The site on this target, a DUF3010 family protein from Flavobacterium, posed a problem of mixed chemistry. Its helical stretch interspersed aromatic and aliphatic side chains with lysines, charged at the tip but greasy along the stem, and beside it lay a loop of mostly small residues.

Target sequence: MFLRFIKDFSLKKIIKNSLSNYQPTVATGKVLSVGVVLDESYFNDKEALVSELVSKGIARNAIETLSFLESVKKGQEPKDAFFTRGNISATGSFNKNDVEAFINKTFDMLISYYDVDKPPLMLATIKSKAKFKVGFATTNDRLDNFMISLPAEKYKEFVAELFKYLKILNKI

Starting binder, a 66-residue minibinder: SPNQRRFASLVLRYFETGDRAILAQAQALVPRVPVSDKDRRYLRVALRVLAPIVEARGRAERAANN

Backbone model:
């Protein structure tokens, strides 16, 4: 509780300072590679979300996920890429190789699949080098190029709305 | 713990006021906060990172008020 408060407070200030000059890059081109950042502390339908993206024409091997967890017990670590607050330094750097690889990859699109802002998730979105960033309208309006006004449990509707927009923009 | 709450209070007050004396009090309290050595290092670095943010904001606020 104490460490979570201090970490979130400190990261919030680092994030606010970074956001003053932050503008997500808007690149032209088709969406072939997709990164997905998830808050798996409350969203339990990761595989269904990935299947929806595949059903819309994204190759399964072109989709990578990164999950945030509030905590992980020893011996119960997920197999897929994940991070906790412990993987973020006081300077706002990620200290885990698979997280570093994810945020440094220039995905054609990043989906920030969390409808509640948390500093660790916001930091992942900000640091991502993805060319086009998508998220929920309930999150900070400076994070993403495009925001969808739906709750996270309605992932089928989210993906449908997203791909309608991508078609209008000639990105698919 | 009392020192965890005191440290949190000092950090908040420093950020709200920009008062360097409060920053000094928070820095001095770090050795007495009941946390691991790794987490103590985190607290120390966090204060170091926050200070220039707070100082830059104070300069901007003074400039905007002139």
């Amino acid at each position: 509780m104490f460490l979570r408060f201090i970490k979130d407070f400190s990261l919030k200030k680092i994030i606010k300072n970074s956001l003053s000059n932050y503008q997500p890059t808007v690149a032209t081109g088709k969406v072939l590679s997709v990164g997905v950042v998830l808050d798996e502390s409350y969203f339990n339908d990761k595989e269904a979300l990935v299947s929806e993206l595949v059903s819309k024409g994204i190759a399964r091997n072109a989709i990578e996920t990164l999950s945030f967890l509030e905590s992980v017990k020893k011996g119960q670590e997920p197999k897929d890429a994940f991070f906790t607050r412990g993987n973020i330094s006081a300077t706002g750097s990620f200290n885990k190789n698979d997280v570093e690889a994810f945020i440094n990859k220039t995905f054609d699109m990043l989906i920030s699949y969390y409808d509640v802002d948390k500093p660790p998730l916001m930091l992942a979105t900000i640091k991502s080098k993805a060319k086009f960033k998508v998220g929920f309208a309930t999150t900070n309006d400076r994070l993403d190029n495009f925001m969808i006004s739906l709750p996270a449990e309605k992932y089928k509707e989210f993906v449908a709305e997203l791909f309608k927009y991508l078609k209008i923009l000639n990105k698919i | 713990s009392p020192n965890q709450r005191r440290f949190a209070s000092l950090v908040l007050r420093y950020f709200e006021t920009g008062d360097r004396a409060i920053l000094a009090q928070a820095q001095a309290l770090v050795p007495r906060v009941p946390v691991s050595d790794k987490d103590r290092r985190y607290l120390r670095v966090a204060l170091r990172v926050l200070a220039p943010i707070v100082e830059a904001r104070g300069r901007a606020e003074r400039a905007a008020n002139n």

All structures, and all verdicts on whether binding rose, fell or held, came from computation rather than measurement. Each candidate was built on the template, the best design up to that point. Residues belong to the binder unless labelled as the target's.

## Candidate 1: Q4M/Y42V

Q4, in helix 1, lay against target F2, while Y42, in helix 3, touched target K7, S89 and A90. The mutations were predicted to make the binder far less potent than the template. No reliable binding arrangement emerged. Valine probably could not span helix and loop as tyrosine had, though Q4M may also have contributed.

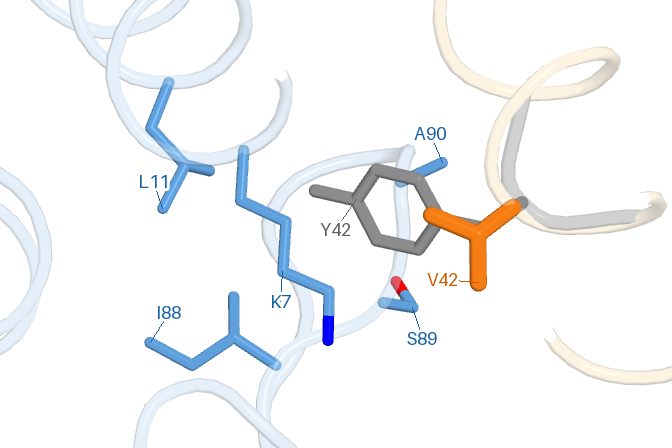
Y42V is overlaid on the template's pose near target K7, S89 and A90, with the old side chain gray, the new orange and target residues blue. Here and below, any dashes link polar atoms that lie close in one sampled model; a bond that most other predictions lack is treated as absent in the text.

## Candidate 2: F7N/A8I/V33L

F7 touched target F2 and I6, A8 met target F5, and the loop residue V33 rested on target F2. In modelled binding, this variant badly underperformed the template. Its position on the target was uncertain. Replacing an aromatic ring with a small polar amide plausibly spoiled the nonpolar packing.

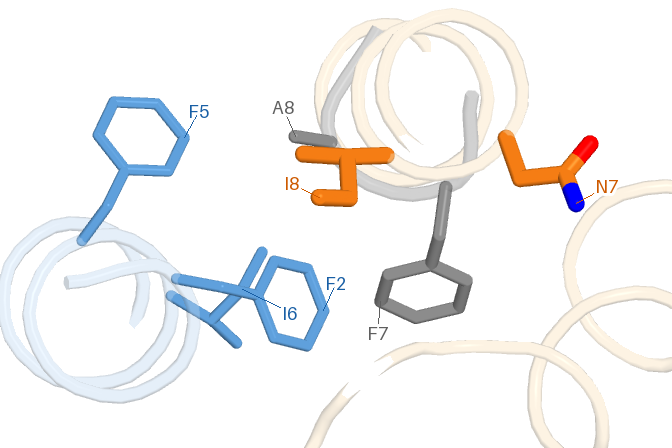
F7N and A8I are superimposed on the template's pose by target F2, F5 and I6.

## Candidate 3: S9D/L12V

In helix 1, S9 had no consistent target contact, and L12 leaned on target F5 and F9. Predicted recognition improved, and this became the template. V12 kept both partners and D9 gained none, so a shorter side chain apparently sufficed, but the contacts did not explain the gain.

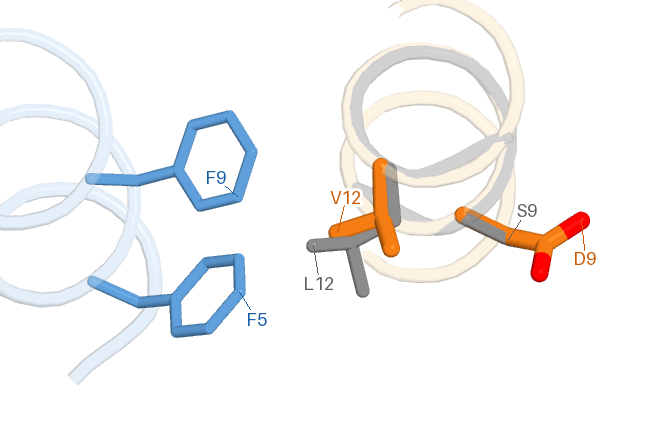
L12V and S9D appear with target F5 and F9.

## Candidate 4: F7Q/V11K

F7 covered target F2 and I6, and V11, a turn along, touched target F9. The pair was expected to cut potency sharply. No dependable complex was found, perhaps because an amide and a charge were poor partners for these hydrophobic residues.

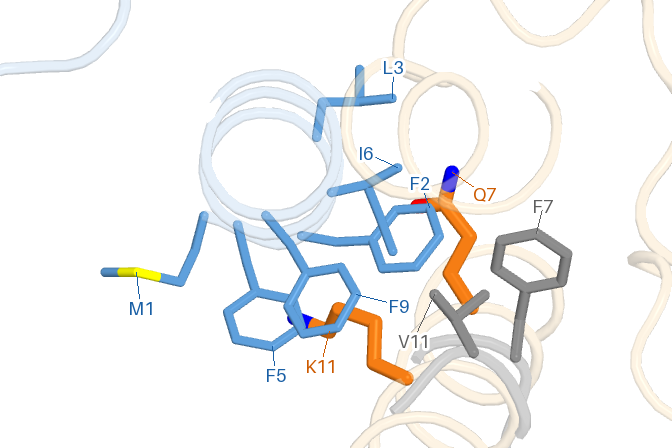
F7Q and V11K are overlaid on the template's pose near target F2, I6 and F9.

## Candidate 5: Q4Y/F15Q

Q4 bordered target F2, and F15, farther along helix 1, met target F9 and K13. Computed binding fell far short of the template's. The model settled on no clear pose. Tyrosine may have crowded target F2, or glutamine may have suited target F9 poorly.

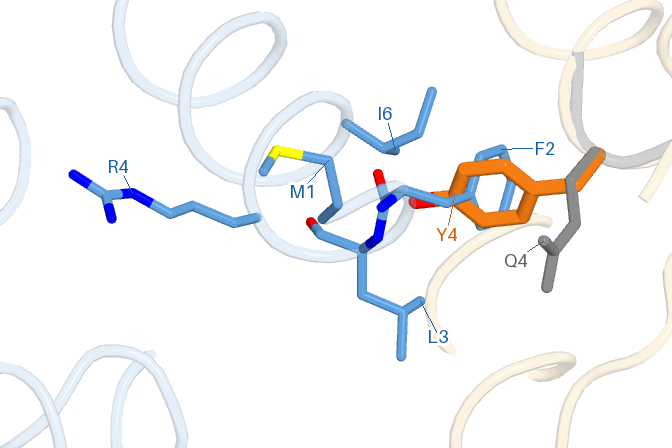
Q4Y is set on the template's pose near target F2 and L3.

## Candidate 6: Q4F/F15M

These mutations replaced the same neighbors of target F2, F9 and K13. Predicted recognition was much poorer, again without a trustworthy pose. Methionine kept position 15 nonpolar, which cast some suspicion on the ring at position 4, although neither mutation was tested alone.

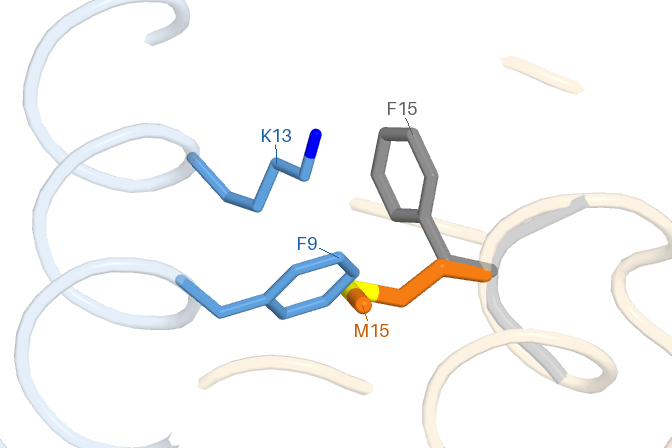
F15M is overlaid on the template's pose beside target F9 and K13.

## Candidate 7: F15V/V45E

F15 contacted target F9 and K13, while V45, in helix 3, touched target A90. The mutations were predicted to raise potency, and both were carried forward. V15 and E45 retained those partners, though I53 lost target K13. Position 15 evidently needed no ring. Glutamate might have complemented the lysine-rich site, but no salt bridge was seen.

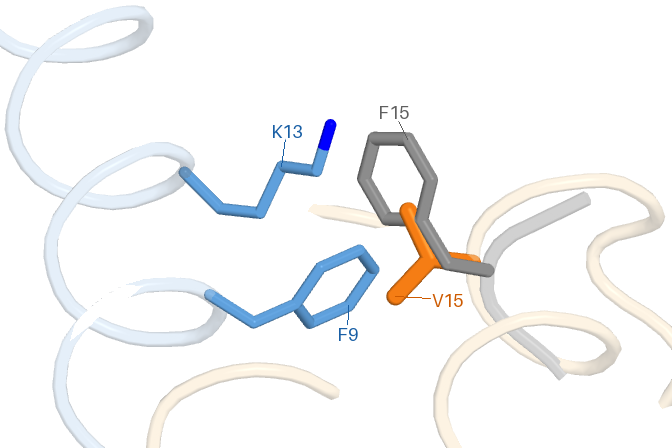
F15V is shown with target F9 and K13.

## Candidate 8: A8K/K38D

A8 sat against target F5, and K38, in helix 3, had no lasting target contact. Modelled binding roughly paralleled that of the template, which was retained. K8 still touched target F5, presumably through its hydrocarbon stem, and D38 made no steady contact.

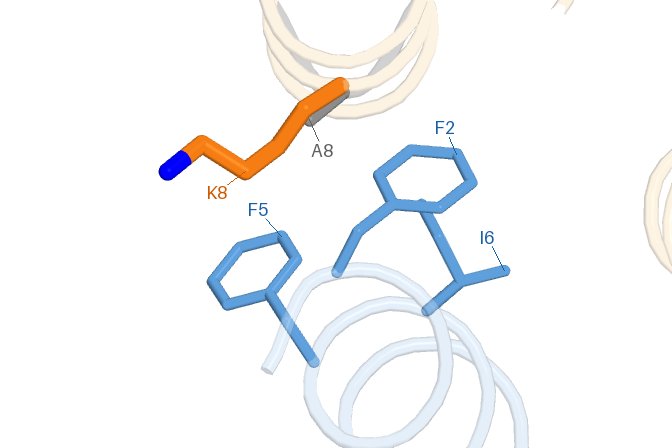
A8K appears beside target F2, F5 and I6.

## Candidate 9: A8G/E45L

A8 adjoined target F5, and E45 adjoined target A90. Recognition was computed to be far worse, with no convincing pose. Glycine removed the contacting methyl group and could have loosened helix 1, while leucine removed a possibly useful charge.

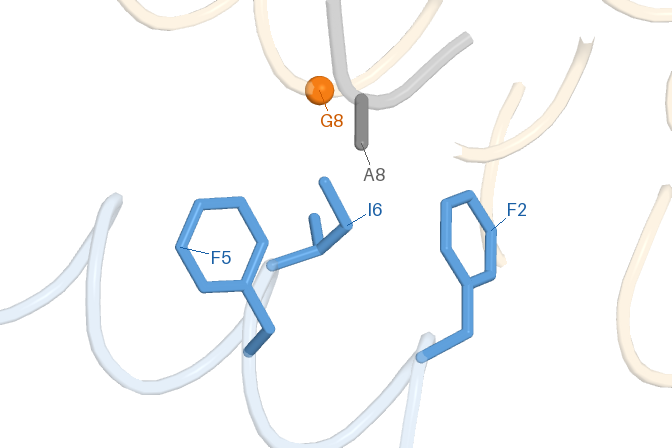
A8G is shown near target F2, F5 and I6.

## Candidate 10: V35A/D39P/R48P

The loop residue V35 touched target F2. In helix 3, D39 met target L3 and R48 grazed target T91. Predicted potency dropped steeply, and the binder could not be placed reliably. Proline lacks a backbone amide hydrogen, so adding two probably disrupted the helix.

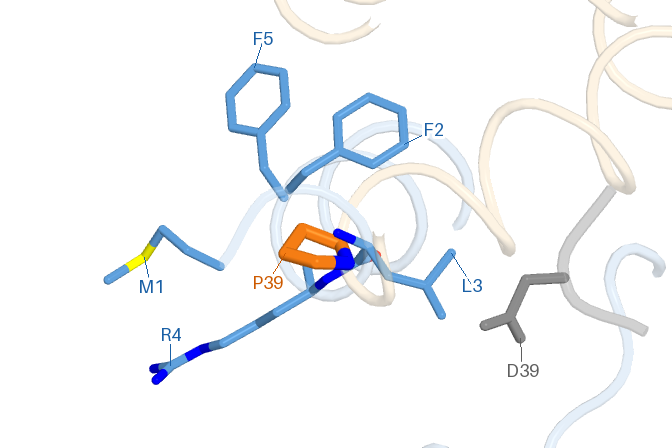
D39P is superimposed on the template's pose near target F2 and L3.

## Candidate 11: L43D/E45F

L43, in helix 3, nestled against target F2 and I6, and E45 touched target A90. This variant's modelled binding trailed the template's widely. No credible pose remained. Burying aspartate against hydrophobic side chains was likely costly, and the bulky F45 may have added strain.

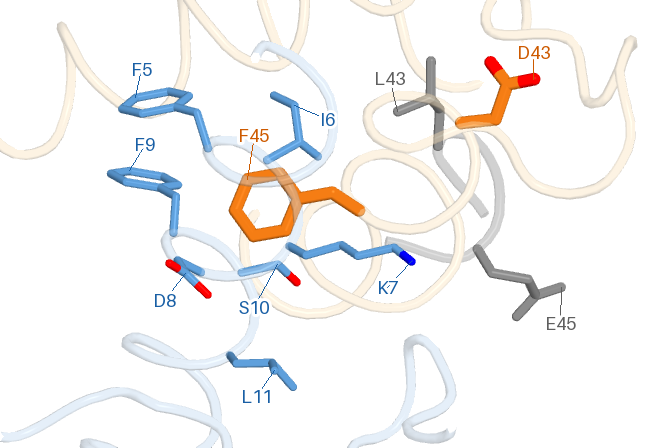
L43D and E45F are overlaid on the template's pose near target I6, K7 and S10.

## Candidate 12: A8K/A46F/N66Q

A8 touched target F5, A46 in helix 3 only brushed target S10 and A90, and the terminal N66 had no steady partner. Predicted recognition was much weaker. K8 reached target F2 and F5, and F46 met target I6, F9 and S10, but V12 lost target F5, and V49 and I53 lost target I14. Since K8 had been tolerated earlier, the new ring was the likelier cause, perhaps wedging the surfaces apart.

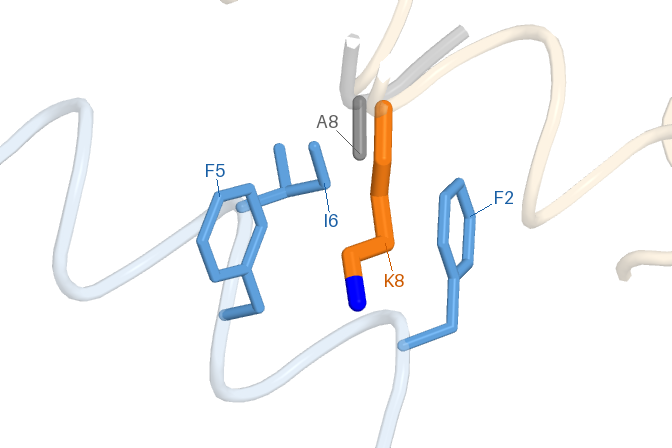
A8K is drawn with target F2, F5 and I6.

## Candidate 13: A8P/V12A/R48W

A8 and V12 shared target F5, V12 also touched target F9, and R48 skimmed target T91. The trio was expected to leave the binder far less potent. Its placement was unresolved. Proline may have distorted helix 1, and alanine may have trimmed position 12 too far.

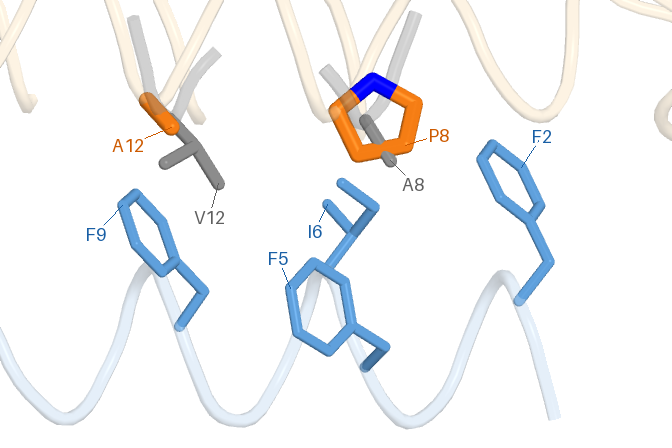
A8P and V12A appear near target F5 and F9.

## Candidate 14: F7A/V11Q

F7 lay on target F2 and I6, and V11 on target F9. Computed binding greatly underperformed the template's. The binder shifted: Q11 still met target F9, but A7 hardly reached target I6, and V33, V35 and L43 all lost target F2. This suggested that F7 had organized the cluster around that ring.

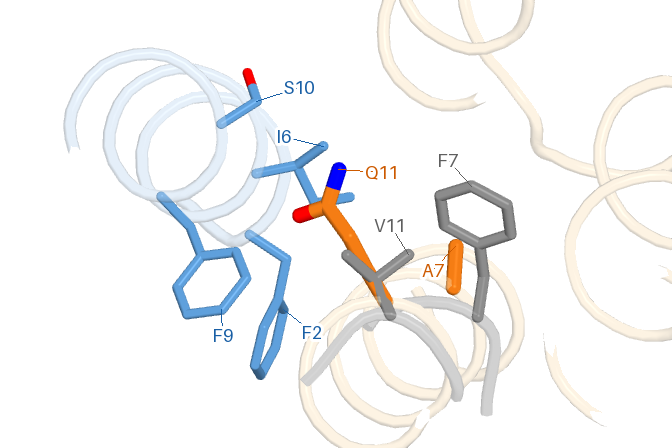
F7A and V11Q are shown with target F2, I6 and F9.

## Candidate 15: R5E/A8K/P52V

A8 touched target F5, whereas R5 in helix 1 and P52 in helix 3 had no regular target contact. Predicted recognition improved, making this the template. K8 spanned target F2 and F5, and I53 regained target K13 while losing target N17. E5 and V52 made no steady contacts. As A8K had brought no gain in other combinations, a steadier proline-free helix 3 or the charge reversal at position 5 may have helped.

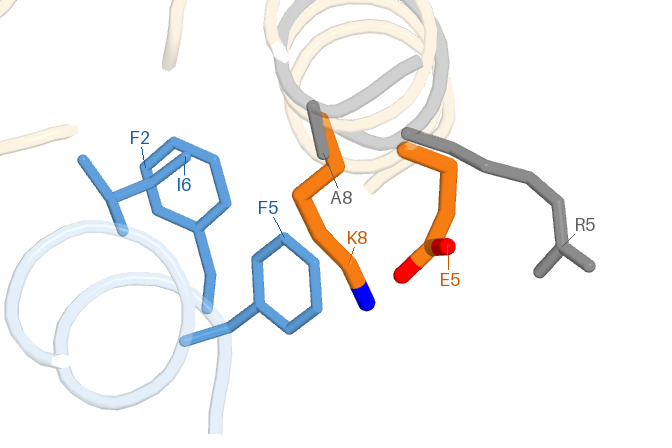
A8K and R5E appear with target F2, F5 and I6.

## Candidate 16: Q4L/F7V/K8L

All three original residues touched target F2, with F7 also on target I6 and K8 on target F5. The mutations were predicted to reduce potency severely, and no well-defined complex resulted. All the replacements were nonpolar, so shape and reach probably mattered as well as hydrophobicity.

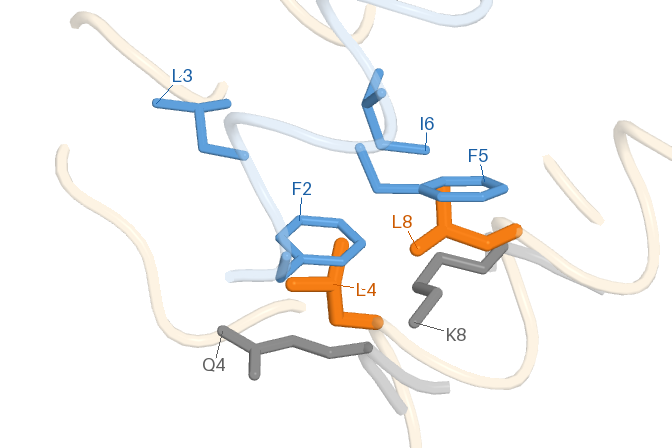
Q4L and K8L are overlaid on the template's pose near target F2 and F5.

## What the predictions favored

Candidate 15 was the best overall. It carried R5E/A8K/S9D/L12V/F15V/V45E/P52V and was predicted to bind far better than the starting design, with a confidently modelled interface.

Final sequence: SPNQERFKDLVVRYVETGDRAILAQAQALVPRVPVSDKDRRYLREALRVLAVIVEARGRAERAANN

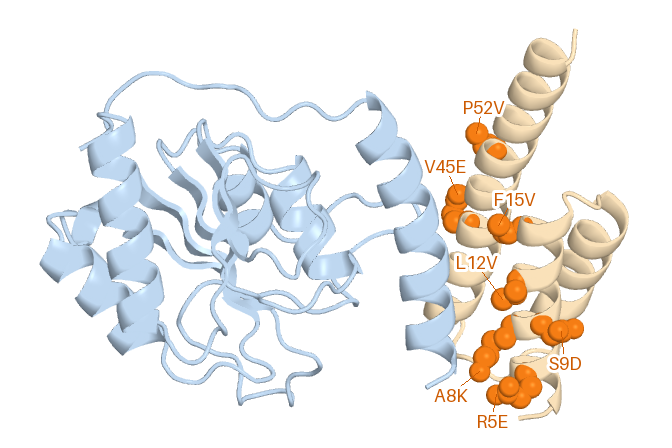
The final complex shows the target in pale blue, the binder in pale orange and side chains changed from the start as orange spheres.

The predictions favored enclosing target F2 with Q4, F7, K8, V33, V35 and L43, with aromatic F7 and aliphatic L43 also covering target I6. Compact valines at 11, 12 and 15 suited target F9, and K8 and V12 covered target F5. Along helix 3, D39 met target L3, Y42 bridged target K7 and the loop, and nonpolar V49, L50 and I53 lay along target K13 and I14.

Every candidate that replaced Q4 or F7 fared far worse in the predictions, as did those with polar residues at 11 or 43, a bulky ring at 46, or new helical prolines. Because mutations always came in groups, these were patterns to avoid rather than isolated effects.